The target is a protein from the sarcosine oxidase gamma subunit family, possibly a single domain of it. The site is a broad surface of strands, loops and helices that mixes nonpolar and charged side chains, and the binder is an 80-residue helical miniprotein.

Target sequence: MAEPTTDARVSPLAHLAERMRAAAVTGARGVTLTEWPFLTMVNLRVDPAAEAADRVEKALGTPLPRQCGHTTTTGPHTVVWLGPDEWLVLSQAEATAVTAELREALDGAPGSVVDVSANRTTLELSGPAARQVLEKGCPLDLHPRAFGPGRAVSTTVGPVAVLLWQTDDAPTYRLFPRSSFADHLARWLIDAISEYRGPEVA

Starting binder: GLGYARFFLENLKELGVELKRTVKDMMILSKAVKEFAKEQGIKNPYGGDDYLERKVREKVKKSPELRKEFAKKVKELKSQ

Predicted starting complex, target first:
Amino acid sequence: MAEPTTDARVSPLAHLAERMRAAAVTGARGVTLTEWPFLTMVNLRVDPAAEAADRVEKALGTPLPRQCGHTTTTGPHTVVWLGPDEWLVLSQAEATAVTAELREALDGAPGSVVDVSANRTTLELSGPAARQVLEKGCPLDLHPRAFGPGRAVSTTVGPVAVLLWQTDDAPTYRLFPRSSFADHLARWLIDAISEYRGPEVA
Amino acid sequence: GLGYARFFLENLKELGVELKRTVKDMMILSKAVKEFAKEQGIKNPYGGDDYLERKVREKVKKSPELRKEFAKKVKELKSQ
Repeated sequence: MAEPTTDARVSPLAHLAERMRAAAVTGARGVTLTEWPFLTMVNLRVDPAAEAADRVEKALGTPLPRQCGHTTTTGPHTVVWLGPDEWLVLSQAEATAVTAELREALDGAPGSVVDVSANRTTLELSGPAARQVLEKGCPLDLHPRAFGPGRAVSTTVGPVAVLLWQTDDAPTYRLFPRSSFADHLARWLIDAISEYRGPEVA
Repeated sequence: GLGYARFFLENLKELGVELKRTVKDMMILSKAVKEFAKEQGIKNPYGGDDYLERKVREKVKKSPELRKEFAKKVKELKSQ
């Protein structure tokens, strides 16, 4: 059955959308939680020293990041370092379009291009209290001098493994749990957010 | 950011401008966002498109006039 262009698919967290919206805290200590489902995620492996890597960078329109915790972004693509010869390509374009272009760029050279979009979903946590919310269950040093916009690392939030990416100084974070653990993570975050609804002690 | 393209695709379709999630169309959207942001005086201290997409989305969401102007920008870029 063909999927309609208005996207009849049901996201891993559709059943929690109302609860996430209701959990929002406004004001100077505000924080919001939102799901961004159906983003393209492609696992890429290529020898970073080979000519194939140059062709891949040309196809993406941006260099492949060469350091742990770094990302590069251009147009619809963000590239996340996962290892010396491994990256995650996040994209607004359809997975079939992205994989086709990357496979063409490899042109038979050693490497791989695997659509992993169904494996994870994306949660966005944003606002003045977002860092404090994450600090309740994330072992990563999230202080601005240690973690900032454009950085992405594998870590945990509560009991859930995630790729954690900071996109701006609001701060805004994107969390990429496996789809099977997304419900647990969302509920953990909703609960953690609820602790920031308290007013200043008068 | 990566989640914001859905907003633009839906709103542009309502105004008669269709974008698909091809690489070409998403590059057009990215260029439209950058050019529109420049016209609106929006600075991008972080590089990349995620910040600009969010700020442009916020502006066009609140102003029907800006929404039409953004759609016109996209249509022009598609026709080049």

At the start, the binder's first helix lies by target Trp36 and Gln92, and the following loop runs along Gln92 to Glu94. Its second helix covers target Pro76 and Ala97, while the next loop and third helix reach Thr167 to Asp169 and Arg174.

All structures and outcomes here come from computation, not from experiments. Each mutant is built on the best design so far, the baseline, and compared with it. Swapped residues always belong to the binder, and the partners they touch belong to the target.

The first mutant is Gly48Ile, at a loop glycine with no lasting target contact. When it is introduced, predicted binding improves. Ile48 rests against Pro149 and Thr167, and binder Tyr51 now meets Asp168, although binder Arg21 loses its salt bridge to Glu94 and binder Asp50 its hydrogen bond to Thr167. The new side chain probably covers surface that glycine leaves bare. This mutant becomes the baseline.

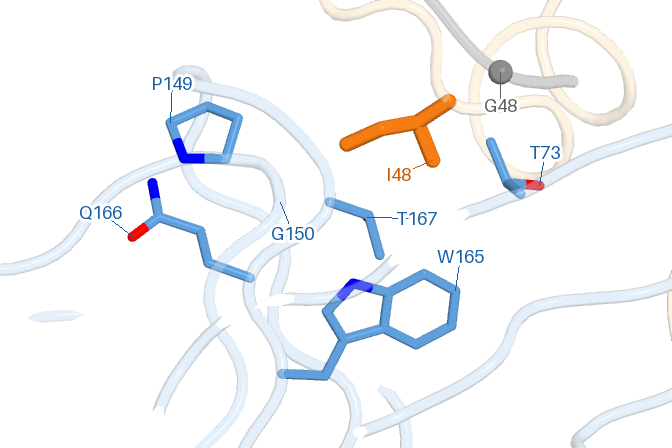
Gly48Ile near target Pro149, Trp165 and Thr167, with the old residue in gray, the new side chain in orange and target residues in blue. Each close-up shows one of several predicted models, with close polar atoms joined by dashes; the text goes by what most predictions agree on, which may be fewer bonds.

Tyr51His changes the third-helix ring that leans on Asp168. The model suggests that this swap has little effect on recognition of the target. His51 keeps the contact and adds a hydrogen bond to Asp168, while binder Tyr4 gains one to Gln92. Such bonds may only repay the cost of displacing water. The baseline keeps tyrosine.

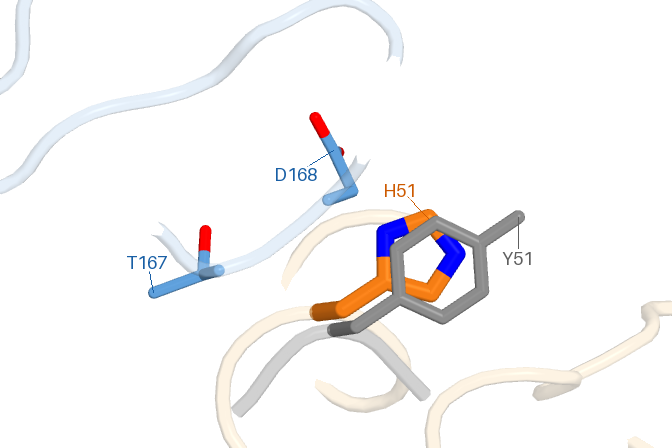
Tyr51His beside target Thr167 and Asp168.

In Lys20Arg + Ser30His + Gly47Phe, the old lysine has no regular partner, the serine touches Gly75 and the glycine grazes Thr73. Once these swaps are made, the binder is expected to grip more loosely. His30 adds a hydrogen bond to the Gly75 backbone, and the other two gain nothing. The contacts don't explain the decline, and the baseline stands.

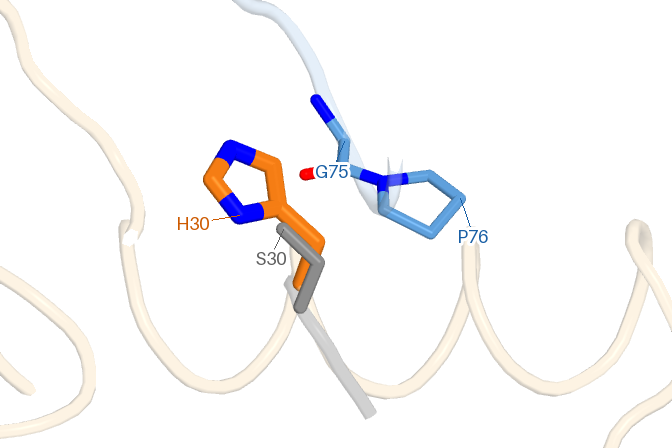
Ser30His beside target Gly75 and Pro76.

Val23Trp enlarges a second-helix residue that sits against Ala97 and Glu101. With this swap in the baseline, predicted binding declines. Trp23 reaches Leu60, His77 and Val98, keeping Glu101 but leaving Ala97, and binder Asp49 settles against Gly75. Touching more of the target isn't enough here, perhaps because the bulky ring fits awkwardly among its current neighbors. The mutant is set aside.

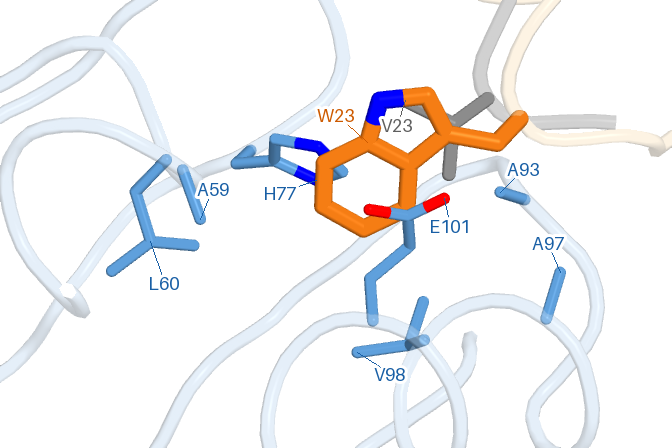
Val23Trp among target Leu60, His77, Ala97, Val98 and Glu101.

Met26Val shortens a side chain lying across Pro76, Gln92 and Ala93. According to the model, this hinders recognition. Val26 keeps the same partners, and binder Leu2 even picks up Leu39, Leu90 and Gln92. Valine may fill the space less snugly than flexible methionine, and its branching next to the backbone suits a helix poorly. Methionine stays.

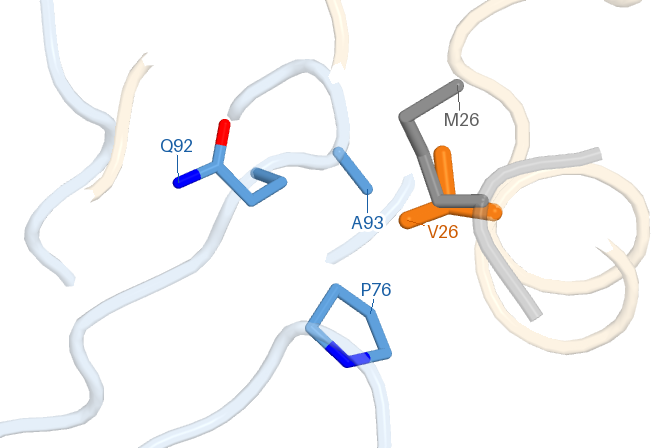
Met26Val with target Pro76, Gln92 and Ala93.

One helical turn along, Ser30Val replaces the serine resting on Gly75. The binder is predicted to grip about as tightly as the baseline does. Val30 touches both Gly75 and Pro76, binder Asp49 meets Thr73, and binder Arg54 hydrogen-bonds to Thr172. These additions apparently count for little, and the swap is not kept.

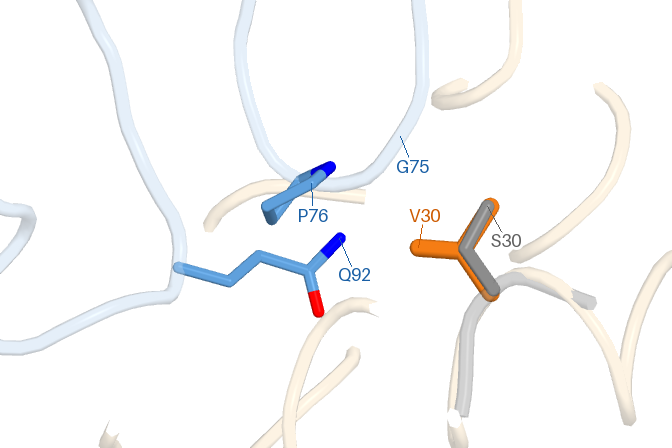
Ser30Val near target Gly75, Pro76 and Gln92.

Met26Glu + Tyr51Arg puts charges in place of the methionine on Pro76, Gln92 and Ala93 and the tyrosine on Asp168. When the pair is introduced, computed binding falls sharply. The binder can no longer be placed reliably, so there are no new contacts to read. Burying a glutamate against proline and alanine is a plausible cost, but the arginine may contribute too. Both are dropped.

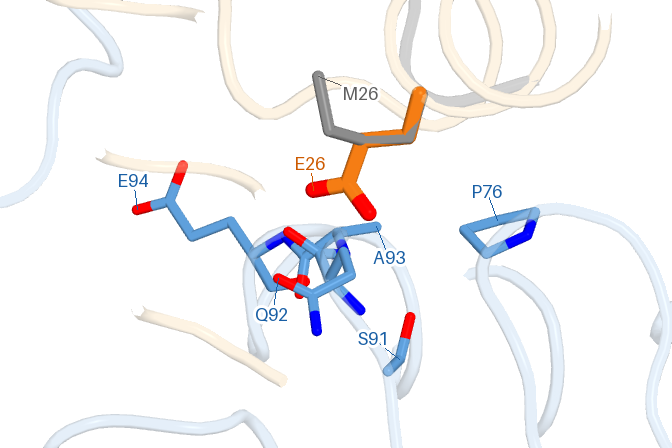
Met26Glu, laid onto the earlier design's pose, near target Pro76, Gln92 and Ala93.

Ser30Thr + Arg54Tyr changes the serine on Gly75 and an arginine that hydrogen-bonds to Thr167 and pairs with Asp168, close to the like-charged Arg174. The model suggests that this greatly hinders recognition, and it leaves the binder's position uncertain. Since valine is tolerated at position 30, losing the arginine's salt bridge is the likelier cause, though neither swap is tested alone. The baseline is unchanged.

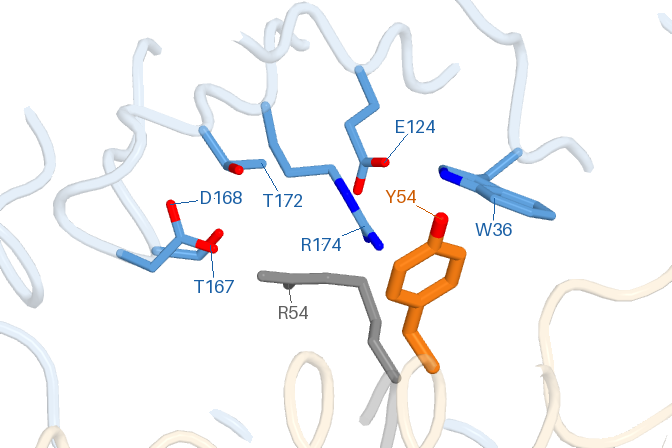
Arg54Tyr among target Glu124, Thr167, Asp168 and Arg174.

Next comes Arg21His + Met26Leu + Asp50Ala. Arg21 hydrogen-bonds to Thr40 and the backbone of Gln92 and Ala93, and its own backbone pairs with that of Glu94. Met26 covers Pro76, Gln92 and Ala93, while Asp50 touches Trp165 and forms a salt bridge with Arg174. With all three replaced, the expected grip is far looser, and no trustworthy arrangement emerges. Several attachment points change at once, so the blame can't be divided. None is carried forward.

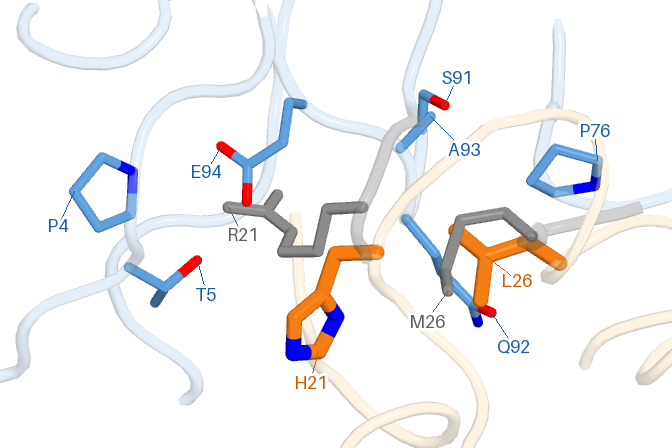
Arg21His and Met26Leu near target Pro76, Gln92, Ala93 and Glu94.

Val23Thr + Ile48Thr + Asp50Thr replaces the valine on Ala97 and Glu101, the isoleucine on Pro149 and Thr167, and the aspartate paired with Arg174. When the threonines go in, predicted binding declines steeply. Thr23 hydrogen-bonds to Glu101 and Thr48 to the Thr167 backbone, but Thr50 only brushes Trp165 and Thr167. The new bonds probably can't make up for the lost salt bridge and nonpolar contact. The baseline stands.

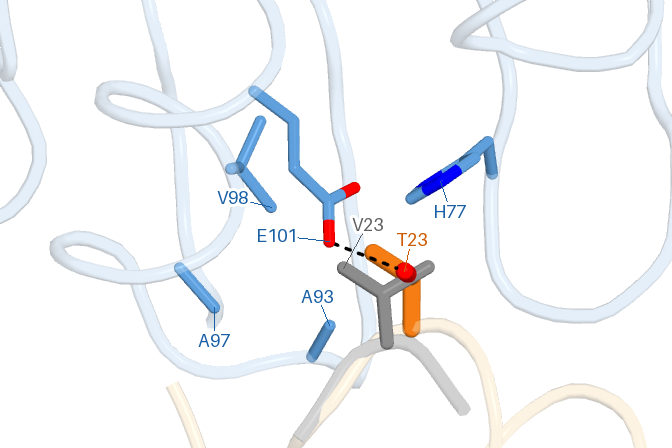
Val23Thr beside target Ala97, Val98 and Glu101.

In Val23Trp + Met27Tyr + Asp49Asn, the old valine touches Ala97 and Glu101, the methionine touches Pro76, and the aspartate hydrogen-bonds to the Gly75 backbone. The model suggests that this combination greatly enhances recognition. Trp23 again reaches Leu60, His77, Val98 and Glu101. Tyr27 lies along Gly75, Pro76 and His77, hydrogen-bonding to His77 and the Leu60 backbone. Asn49 keeps the bond to Gly75, and binder Ser30 gains one there.

Tryptophan alone is unfavorable despite having the same partners, so its company matters. The two rings, a helical turn apart, may fit this patch as a pair, although a contribution from Asn49 can't be excluded. All three swaps enter the baseline.

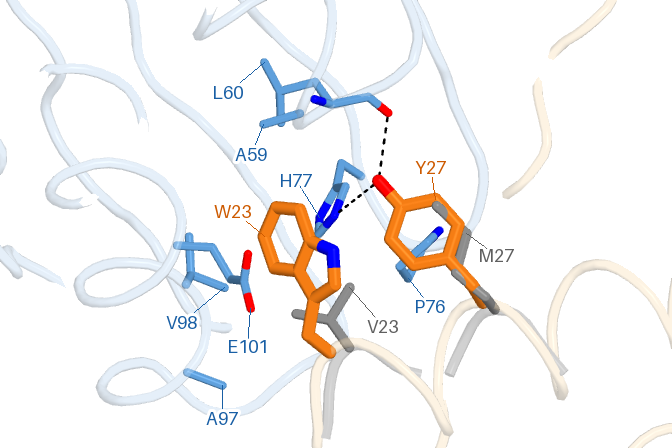
Val23Trp and Met27Tyr among target Leu60, Pro76, His77, Val98 and Glu101.

Gly3Met + Arg6Glu alters a glycine that skims Trp36 and Pro37 and an arginine with no stable partner in the baseline. Once both swaps are made, the binder is predicted to grip more tightly. Met3 nestles against Phe38, Leu39 and Gln92, and Glu6 forms a salt bridge with Arg9. Added nonpolar burial and a complementary charge could each help, and both swaps are carried forward.

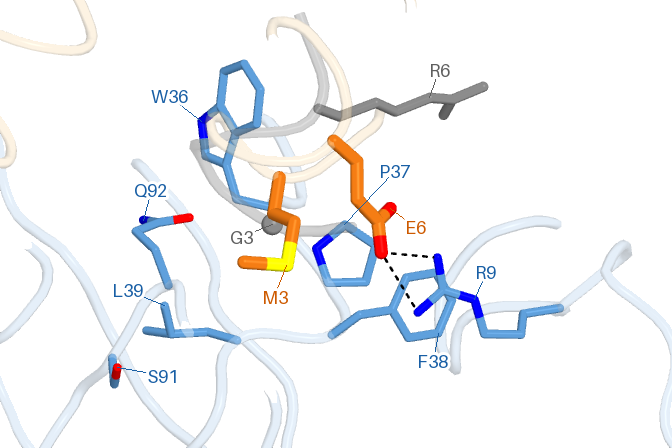
Gly3Met and Arg6Glu with target Arg9, Phe38, Leu39 and Gln92.

Met3Pro + Arg21Gly takes that methionine off Phe38, Leu39 and Gln92 and removes the arginine side chain bonded to Thr40, Gln92 and Ala93. With these swaps in place, modelled binding drops a long way. Pro3 touches Trp36 instead, Gly21 retains only the backbone bond to Glu94, and binder Glu6 loses its salt bridge. Binder Leu2 and Glu53 pick up Gln92, apparently a poor exchange. The mutant is discarded.

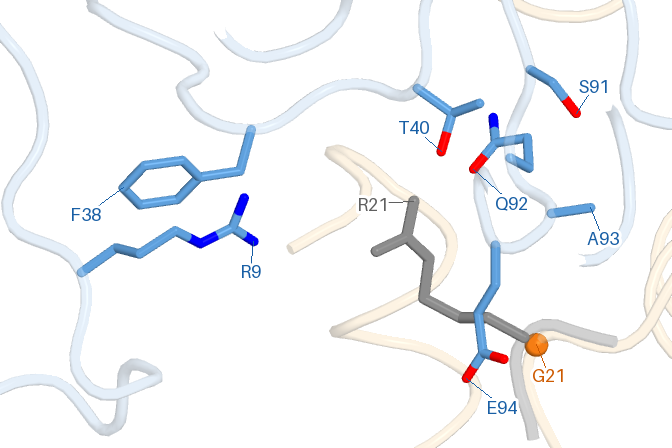
Arg21Gly near target Thr40, Gln92, Ala93 and Glu94.

Arg21Asp + Asn49His reverses the charge of the same arginine and replaces the asparagine bonded to Gly75. The model indicates much poorer recognition. Asp21 holds on to Glu94 alone, and His49 touches Gly75 without a hydrogen bond. Binder Met3 and Ala5 lose contacts with Gln92, and Met3 also leaves Phe38, though binder Glu53 gains a bond to Gln92. An acid might seem suited to nearby target Arg9, but it can't donate arginine's hydrogen bonds, which likely matter more. Neither swap is kept.

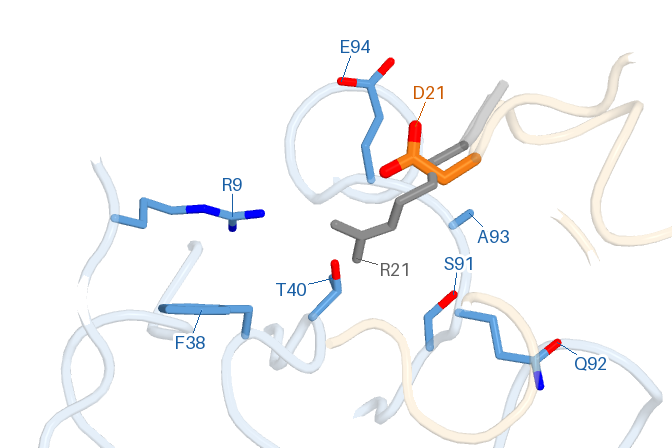
Arg21Asp with target Arg9, Thr40, Gln92 and Glu94.

Glu6Lys + Met26Ile + Tyr46Gly changes the glutamate paired with Arg9, the methionine over Pro76, and a loop tyrosine that covers Pro149, Asp168 and Asp169 and hydrogen-bonds to Asp169. After these swaps, the binder is expected to hold far more loosely, and its placement is unreliable. Charge repulsion, a poorer fit at position 26 and the missing ring are all possible causes. The baseline stays.

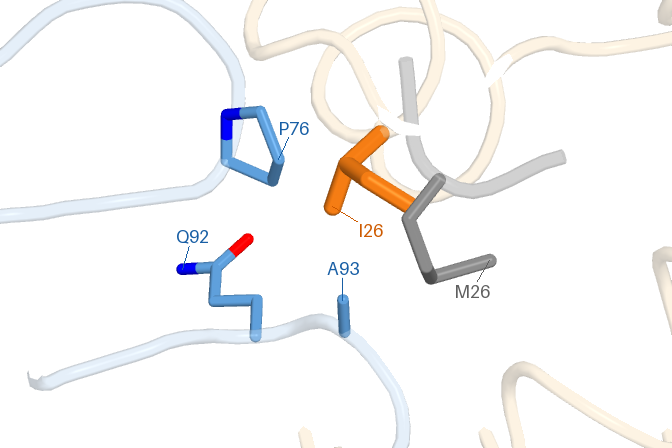
Met26Ile beside target Pro76, Gln92 and Ala93.

Tyr27His + Ile48Ala + Asp50Glu alters the tyrosine bonded to Leu60 and His77, the isoleucine on Pro149 and Thr167, and the aspartate paired with Arg174. When they are introduced, predicted binding weakens greatly. His27 keeps Pro76 and His77 but loses Leu60 and Gly75, Ala48 loses Pro149, and Glu50 touches Trp165 and Arg174 without a salt bridge. Binder Met3, Tyr4 and Ala5 also shed contacts. Side-chain length seems to matter even where charge is preserved, though the effects can't be separated. All three are dropped.

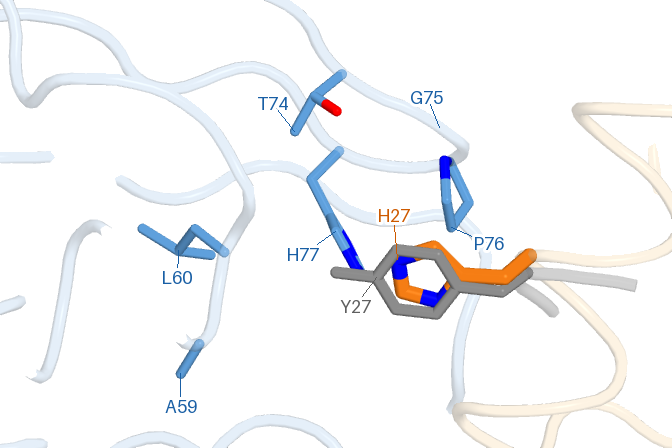
Tyr27His among target Leu60, Gly75, Pro76 and His77.

Arg21Ser changes only the arginine that bonds to Thr40 and the backbone from Gln92 to Glu94. The model suggests that this severely hinders recognition. Ser21 retains just the Glu94 contacts, and binder Met3 trades Gln92 for Trp36. As a lone swap, it shows the arginine's importance directly, and the likely reason is that serine is too short to span the same partners. Arginine stays.

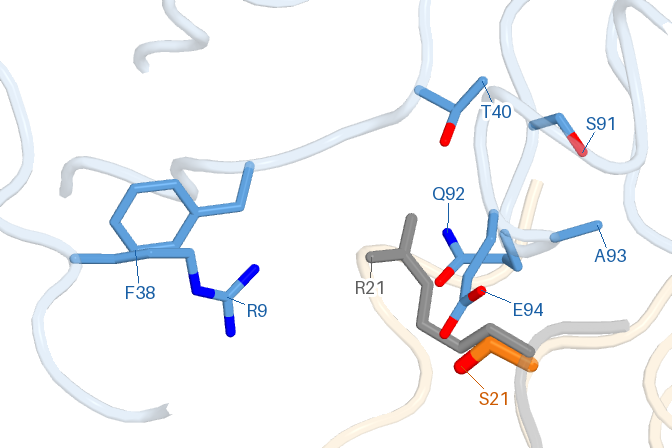
Arg21Ser near target Thr40, Gln92, Ala93 and Glu94.

The best design overall is Gly3Met + Arg6Glu + Val23Trp + Met27Tyr + Gly48Ile + Asp49Asn. It is predicted to bind far better than the starting binder, with a confidently modelled interface.

Final binder: GLMYAEFFLENLKELGVELKRTWKDMYILSKAVKEFAKEQGIKNPYGINDYLERKVREKVKKSPELRKEFAKKVKELKSQ

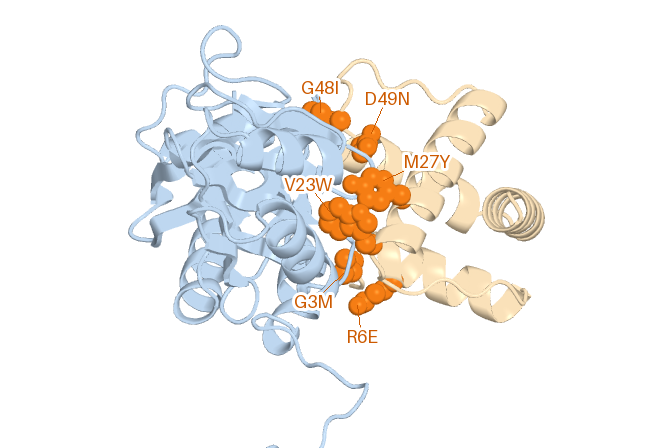
The whole final complex, with the target in pale blue, the binder in pale orange and side chains that differ from the start as orange spheres.

For this target, the predictions favor arginine at binder position 21, reaching target Thr40 and the backbone of Gln92 and Ala93, and methionine at 26, lying over target Pro76. They also favor a sizeable nonpolar residue, isoleucine, at binder position 48 against target Pro149 and Thr167. Each of these choices is backed by a single-swap comparison.

The other preferences come from combined swaps and are less certain individually. Binder Trp23 and Tyr27, accompanied by Asn49, suit the patch around target Leu60 and His77. Binder Met3 covers target Phe38 and Leu39, and binder Tyr46 covers target Pro149 and Asp169. The favored charges complement the target's: binder Glu6 faces Arg9, binder Asp50 faces Arg174, and binder Arg54 faces Glu124 and Asp168. Binder positions 30 and 51 have some latitude, accepting valine and histidine respectively.

The predictions argue against shortening binder Arg21, replacing Met26, giving up those salt bridges, or adding Trp23 on its own. Nor do they reliably reward an extra hydrogen bond, especially when nonpolar contact is lost along the way.